Target, an Hpt domain protein from Leptonema: MSRIRLEVSKELEDIMPLFLDTVSKNISSIHDALQSGDFETVRTLGHRMKGAGGGYGFDRVTELGREIEIAAKESNAARCRSLNEELSQLMANTDIVFVDKPL

Starting nanobody: QVQLQESGGGLVQAGDSLRLSCAASGRTSSIGAMGWFRQAPGKEREFVAGIGRSGRSTHYADFVKGRFTISRDNVKNTVYLQMNSLKPEDTAVYYCAADLFNINGVDPEYVDYWGQGTQVTVSS

Predicted structure:
Amino acid sequence: MSRIRLEVSKELEDIMPLFLDTVSKNISSIHDALQSGDFETVRTLGHRMKGAGGGYGFDRVTELGREIEIAAKESNAARCRSLNEELSQLMANTDIVFVDKPL
Amino acid sequence: QVQLQESGGGLVQAGDSLRLSCAASGRTSSIGAMGWFRQAPGKEREFVAGIGRSGRSTHYADFVKGRFTISRDNVKNTVYLQMNSLKPEDTAVYYCAADLFNINGVDPEYVDYWGQGTQVTVSS
Repeated sequence: MSRIRLEVSKELEDIMPLFLDTVSKNISSIHDALQSGDFETVRTLGHRMKGAGGGYGFDRVTELGREIEIAAKESNAARCRSLNEELSQLMANTDIVFVDKPL
Repeated sequence: QVQLQESGGGLVQAGDSLRLSCAASGRTSSIGAMGWFRQAPGKEREFVAGIGRSGRSTHYADFVKGRFTISRDNVKNTVYLQMNSLKPEDTAVYYCAADLFNINGVDPEYVDYWGQGTQVTVSS
């Protein structure tokens, strides 16, 4: 997977690490929830990422969150796992660059 | 850890105005979006208004219909709800909410921190 450059407003510099850490924790929680068949947890975490990604300009997190939420509502474990792996790869391959732009 | 303290509630007559305040303390630099919810007796807690971290993004429940205005002072770490043209249907406990993850608005399904609430009572 090629590296992705995400340009983020400098106004977010102090909270971007918390956002990224939260996404990483969500990936782990989704993995664990899927092993126990807990689709409500998967749905909720997908919903949260769908809602939060746009504020950071990280549209791919928004899109993956939406798809995870939909797949969880359908109890589609294989789809949820595939999407969660895609999210993991996204996080591992994205470089954050803070730039002087308004939110 | 974040603590939220609401104030400004009370008993008013229909048509009156109230201004609610919510002061945040603790690790306030990590707070993203903030907002207000309310809960009437026997009802579920419902979203009222939300405001993004920067103060530039605002969202309102449909029942507000322009009567309420949310604003935010990041120097004071305080969010406000100006409530105008109050109706008896607005009677509820109003709760302040903070979200560490979403910076554009509070998520009605998930809130990281709640205040203890302030009672607003609107008589006919």

The site is mostly helical, with a hydrophobic patch (L12, I15, L18, F19, A52, Y56) flanked by acidic E11 and D14 and by R43, H47 and R48. The binder's CDR3 covers the patch and the basic flank, while CDR2 meets the acidic one. Numbering is sequential along each chain, not by antibody convention. All structures and binding outcomes are predictions from modeled complexes, not measurements.

Step 1. Should S30K, F101M and N102M be made, predicted recognition of the target deteriorates sharply. Binder F101 originally lies against target F19, T22, V23, R48, M49 and A52, and binder N102 hydrogen-bonds to the target G51 backbone, while S30 is peripheral. The variant cannot be placed reliably, so losing the ring is only a plausible cause. The starting design remains the parent sequence.

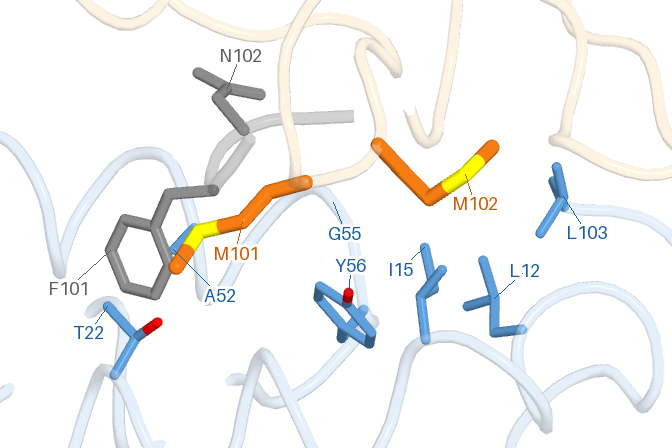
F101M and N102M near target T22, A52 and Y56, with old side chains gray, new ones orange and target residues blue. In every panel, a dashed line is a polar contact in that particular model; some don't hold up in repeat predictions, and the text doesn't count them.

Step 2. With R56I, F101Y and Y110W, the binder is expected to bind far more loosely. No dependable complex emerges. Isoleucine cannot keep binder R56's salt bridge to target E11, and the larger aromatics may crowd target R48, which both original rings touch.

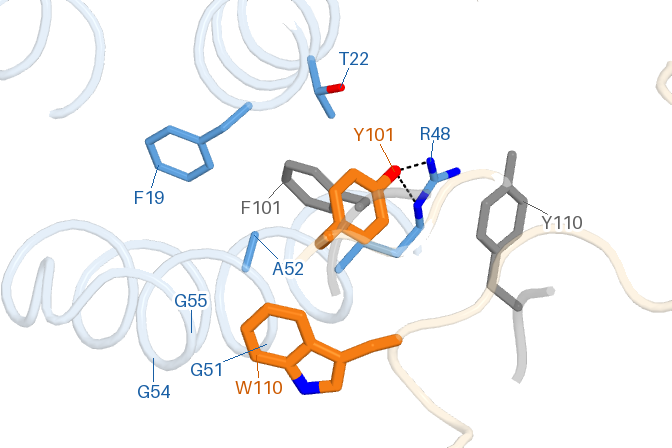
F101Y and Y110W near target F19, T22 and R48.

Step 3. Compared with the parent sequence, the binder carrying R53S, F101Y and I103P shows a large predicted loss of affinity. Its placement is uncertain. Serine gives up binder R53's salt bridge to target D14, and proline may distort CDR3 where I103 meets target L12, G55 and Y56.

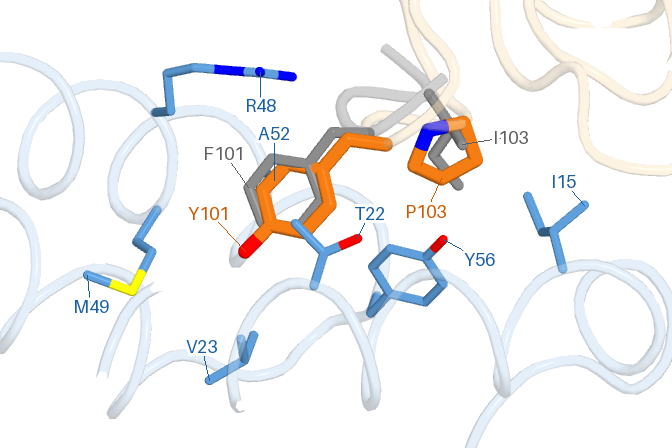
F101Y and I103P near target T22, A52 and Y56.

Step 4. Incorporating F101S and D112E is predicted to reduce affinity greatly. Serine is too small and polar to cover the ring's footprint, and glutamate, though still acidic, may misalign the salt bridge to target R48. Without a trustworthy pose, both explanations are inferences.

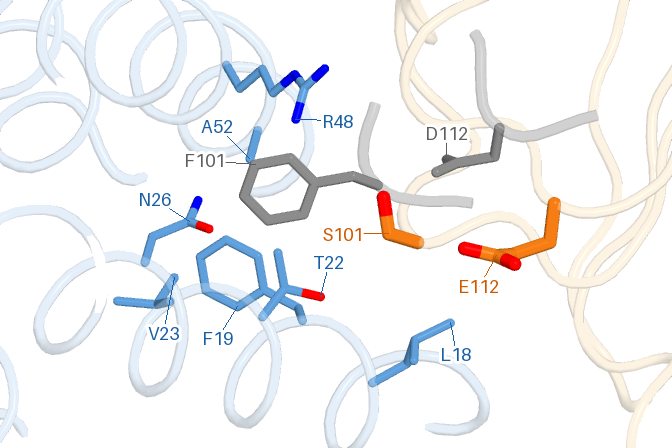
F101S and D112E near target F19, T22 and R48.

Step 5. Status of F101L with I103L: predicted affinity diminished versus the parent sequence. Binder L101 keeps target T22, R48 and A52 but loses F19, V23, M49 and the backbone hydrogen bond to Y56. Binder L103 adds target I15. That gain apparently cannot offset the losses, which extend to the salt bridge between binder R56 and target E11.

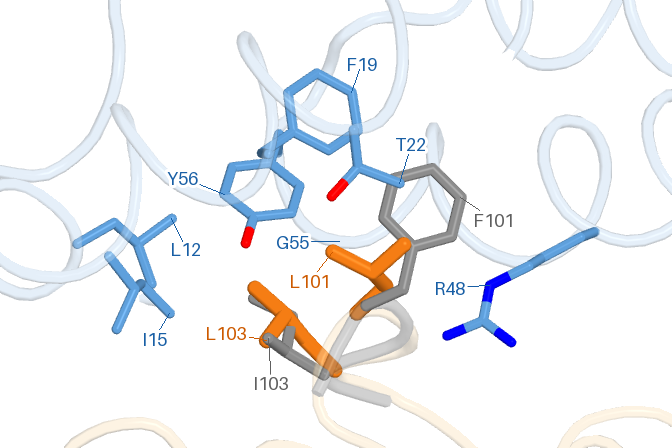
F101L and I103L near target I15, F19 and Y56.

Step 6. The computed affinity conferred by S30E, D99N and E109Q trails far behind that of the parent sequence. The binding mode is unresolved, but neutral amides cannot preserve the salt bridges from binder D99 and E109 to target R48 and R43, which may loosen the basic flank.

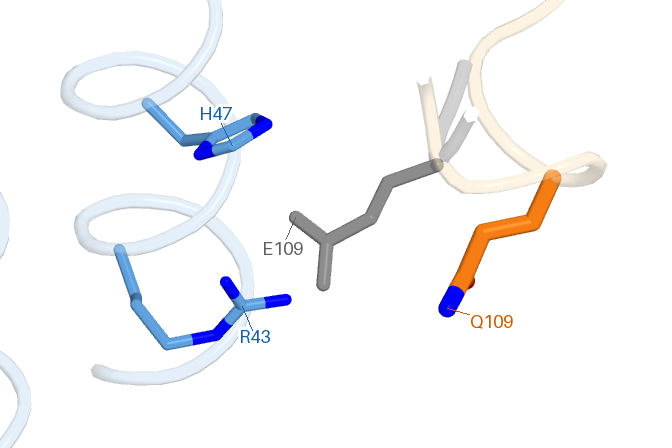
E109Q laid onto the parent pose, beside target R43 and H47.

Step 7. Should L100R, N104M and D112S be made, modeled recognition deteriorates severely, leaving no credible pose. Binder L100 and N104 only graze the target, whereas D112 pairs with target R48. Removing that acid while adding an arginine probably suits this basic surface poorly.

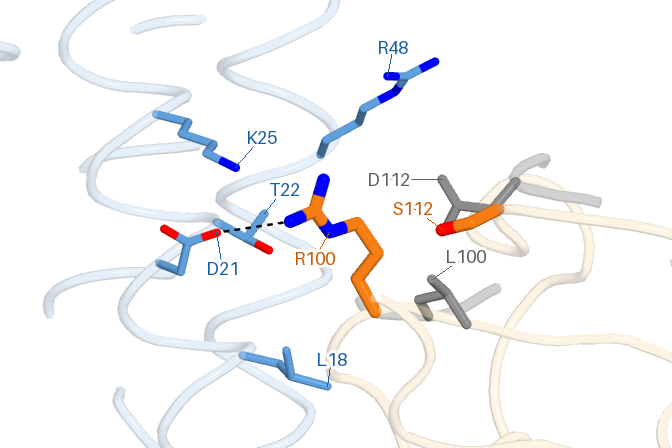
L100R and D112S near target L18, K25 and R48.

Step 8. Once F101Y, I103V and E109K are introduced, the binder is predicted to bind much more loosely. Its orientation is unclear. Lysine could repel target R43, valine offers the patch less surface, and tyrosine brings a hydroxyl into largely nonpolar surroundings.

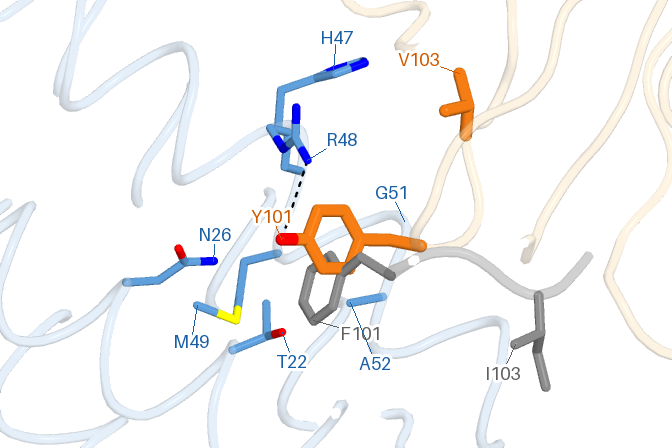
F101Y and I103V near target T22, R48 and A52.

Step 9. Relative to the parent sequence, the binder carrying S29Y, S54Y and F101L shows a gain in predicted affinity. Binder S54 only brushes target L103, but Y54 rests against target L12 and L103 and hydrogen-bonds to D14 and the E11 backbone. A ring with a hydroxyl suits this mixed surface and likely drives the gain, though it is not tested alone. Binder Y29 is marginal, and L101 here retains target F19 and the bond to Y56. Binder D99 loses its bridge to target R48, and binder I103 loses target L12. This variant becomes the parent sequence.

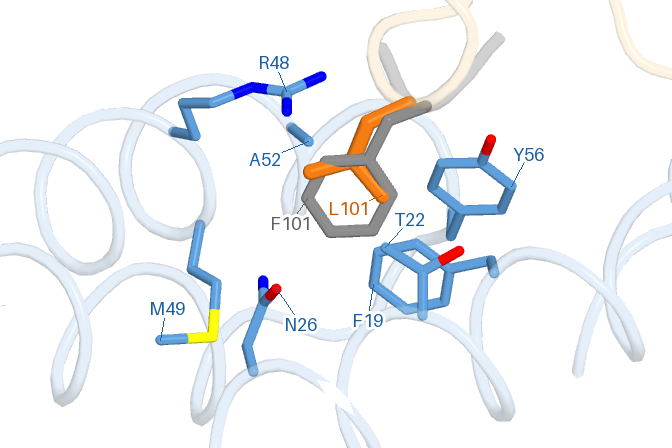
F101L near target F19, T22, A52 and Y56.

Step 10. Incorporating R56K, D107M and E109N is expected to cut affinity steeply. The complex is poorly defined. Binder D107 and E109 both hydrogen-bond to target H47 in the parent, and E109 also pairs with target R43, so replacing both acids may release that flank. Lysine may also reach target E11 less well than arginine.

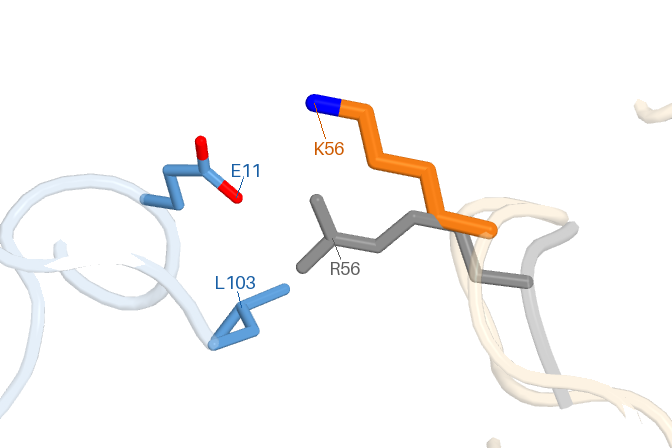
R56K near target E11 and L103.

Step 11. Status of L101M, N102G and I103L: modeled affinity greatly diminished, with no reliable placement. The original residues together cover target F19, A52, G55 and Y56. Glycine removes a side chain and adds flexibility, perhaps unsettling the loop as both neighbors change shape.

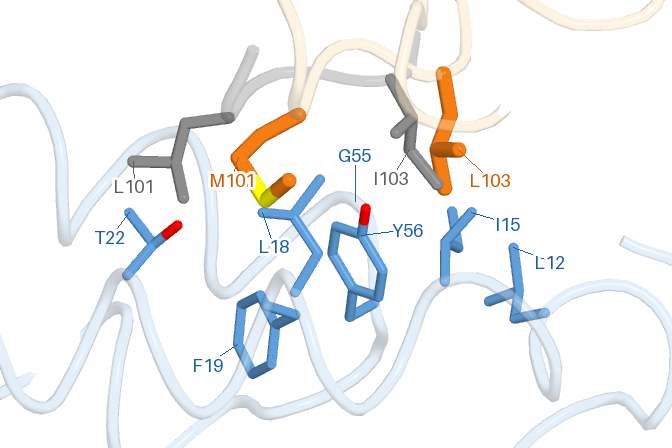
L101M and I103L near target L12, F19 and Y56.

Step 12. The predicted affinity conferred by Y54M, D107N and E109Q falls far below the parent's. Binder M54 touches target E11 and L103 but lacks tyrosine's hydrogen bonds. Binder N107 still bonds to target H47, while Q109 only skims it and loses the bridge to target R43. Weakening both flanks seems to outweigh binder I103 regaining target L12.

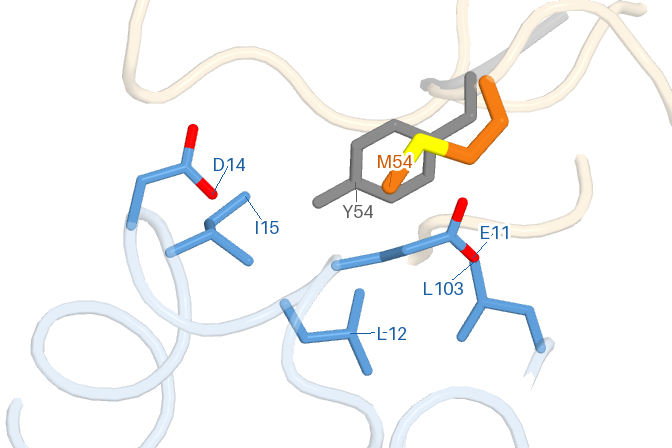
Y54M near target E11, D14 and L103.

Step 13. Should D99N, L101F and N102M be made, predicted recognition improves. The restored binder F101 now lies against target I15, L18, F19 and T22, keeping its backbone bond to Y56. Binder M102 trades a hydrogen bond for packing over target G51 and A52, small residues that plausibly leave room for methionine. Binder D99 has no steady contact left to lose. Elsewhere, binder Y29 gains target L18 and binder I103 regains target L12. The three substitutions share the credit and enter the parent sequence.

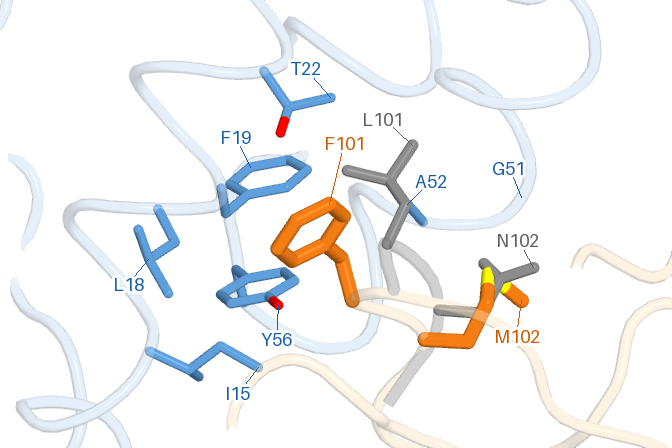
L101F and N102M near target L18, F19, G51 and A52.

Step 14. With Y29D and R53K, the binder is expected to hold the target far more loosely. No clear pose results. Aspartate is a poor partner for target L18 and may be repelled by nearby D14. Lysine keeps the charge of binder R53 but may not reproduce its fit against target D14 and I15.

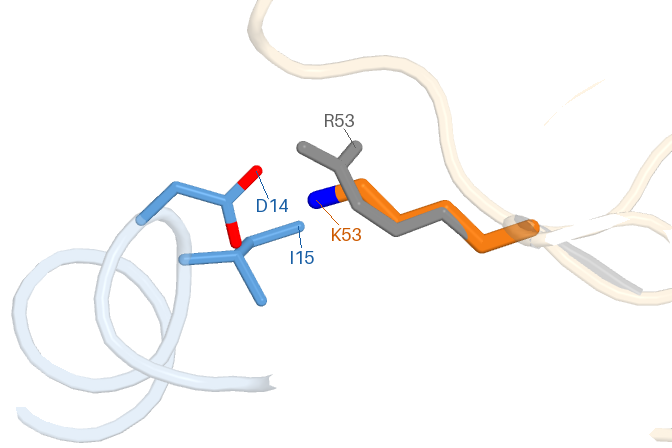
R53K laid onto the parent pose, beside target D14 and I15.

Step 15. Against the parent sequence, the binder carrying Y29A, Y110I and D112Y shows a large computed loss of affinity. Its geometry is uncertain. Target R48 loses both the ring of binder Y110 and the charge of binder D112, a likely cost, and alanine may fall short of target L18.

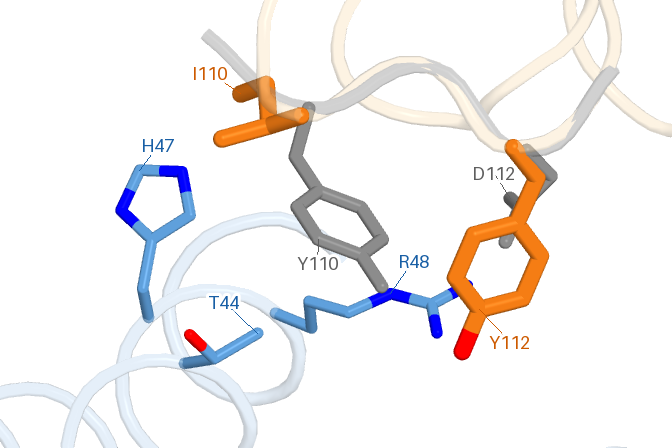
Y110I and D112Y laid onto the parent pose, beside target T44, H47 and R48.

Step 16. Incorporating R53E, Y54F and D107P is predicted to reduce affinity drastically, and no convincing complex forms. Glutamate would face target D14 with like charge, phenylalanine lacks the hydrogen-bonding hydroxyl, and proline cannot replace aspartate's bond to target H47. Any of these could contribute.

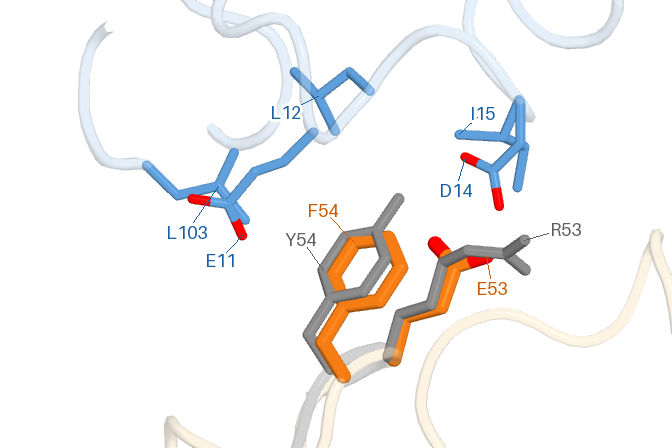
Y54F and R53E laid onto the parent pose, beside target E11, L12 and D14.

Step 17. The predicted affinity conferred by Y29R and S30V exceeds that of the parent sequence. Binder V30 takes over the contact with target L18 from Y29, offering a nonpolar surface where serine makes only glancing contact. Binder R29 just grazes target D14, I15 and L18. Its charge may complement D14, though no salt bridge appears. Both substitutions are kept, their contributions unseparated.

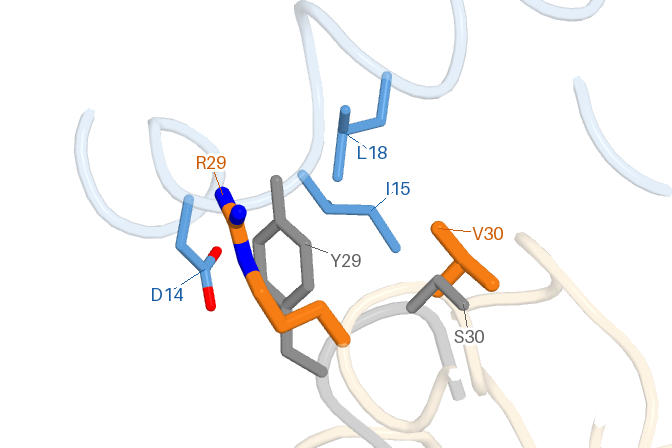
Y29R and S30V near target D14, I15 and L18.

The best design carries S29R, S30V, S54Y, D99N and N102M, and is predicted, with a confidently modeled interface, to bind far better than the start: QVQLQESGGGLVQAGDSLRLSCAASGRTRVIGAMGWFRQAPGKEREFVAGIGRYGRSTHYADFVKGRFTISRDNVKNTVYLQMNSLKPEDTAVYYCAANLFMINGVDPEYVDYWGQGTQVTVSS

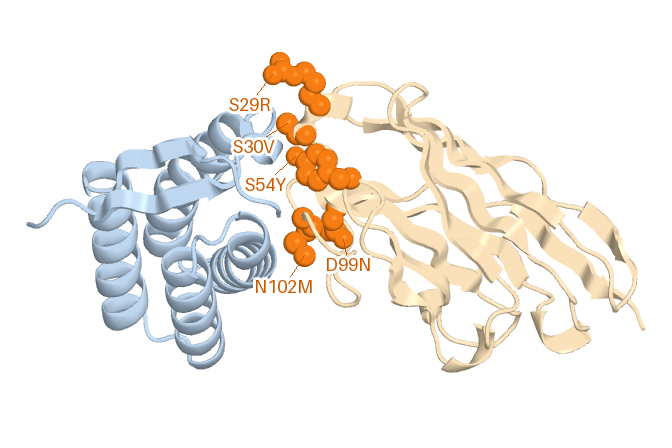
The whole final complex, with the target pale blue, the binder pale orange and side chains that differ from the start as orange spheres.

For this target, the predictions favor a hydrophobic center held between polar flanks, although every step mixes substitutions and individual roles remain inferred. At the center, they favor binder F101 against target F19 and T22 (leucine is tolerated in one background), M102 over target G51 and A52, I103 against target L12 and Y56, and V30 on target L18. On the acidic flank, binder R53 and R56 pair with target D14 and E11, while binder Y54 supplies both packing and hydrogen bonds. On the basic flank, binder D107 and E109 meet target H47, though the bridge to target R43 is absent from the final model, and binder Y110 and D112 hold target R48. The predictions disfavor combinations that put serine, methionine or tyrosine at binder position 101, introduce glycine or proline at CDR3 contacts, or remove or reverse the charges engaging either flank.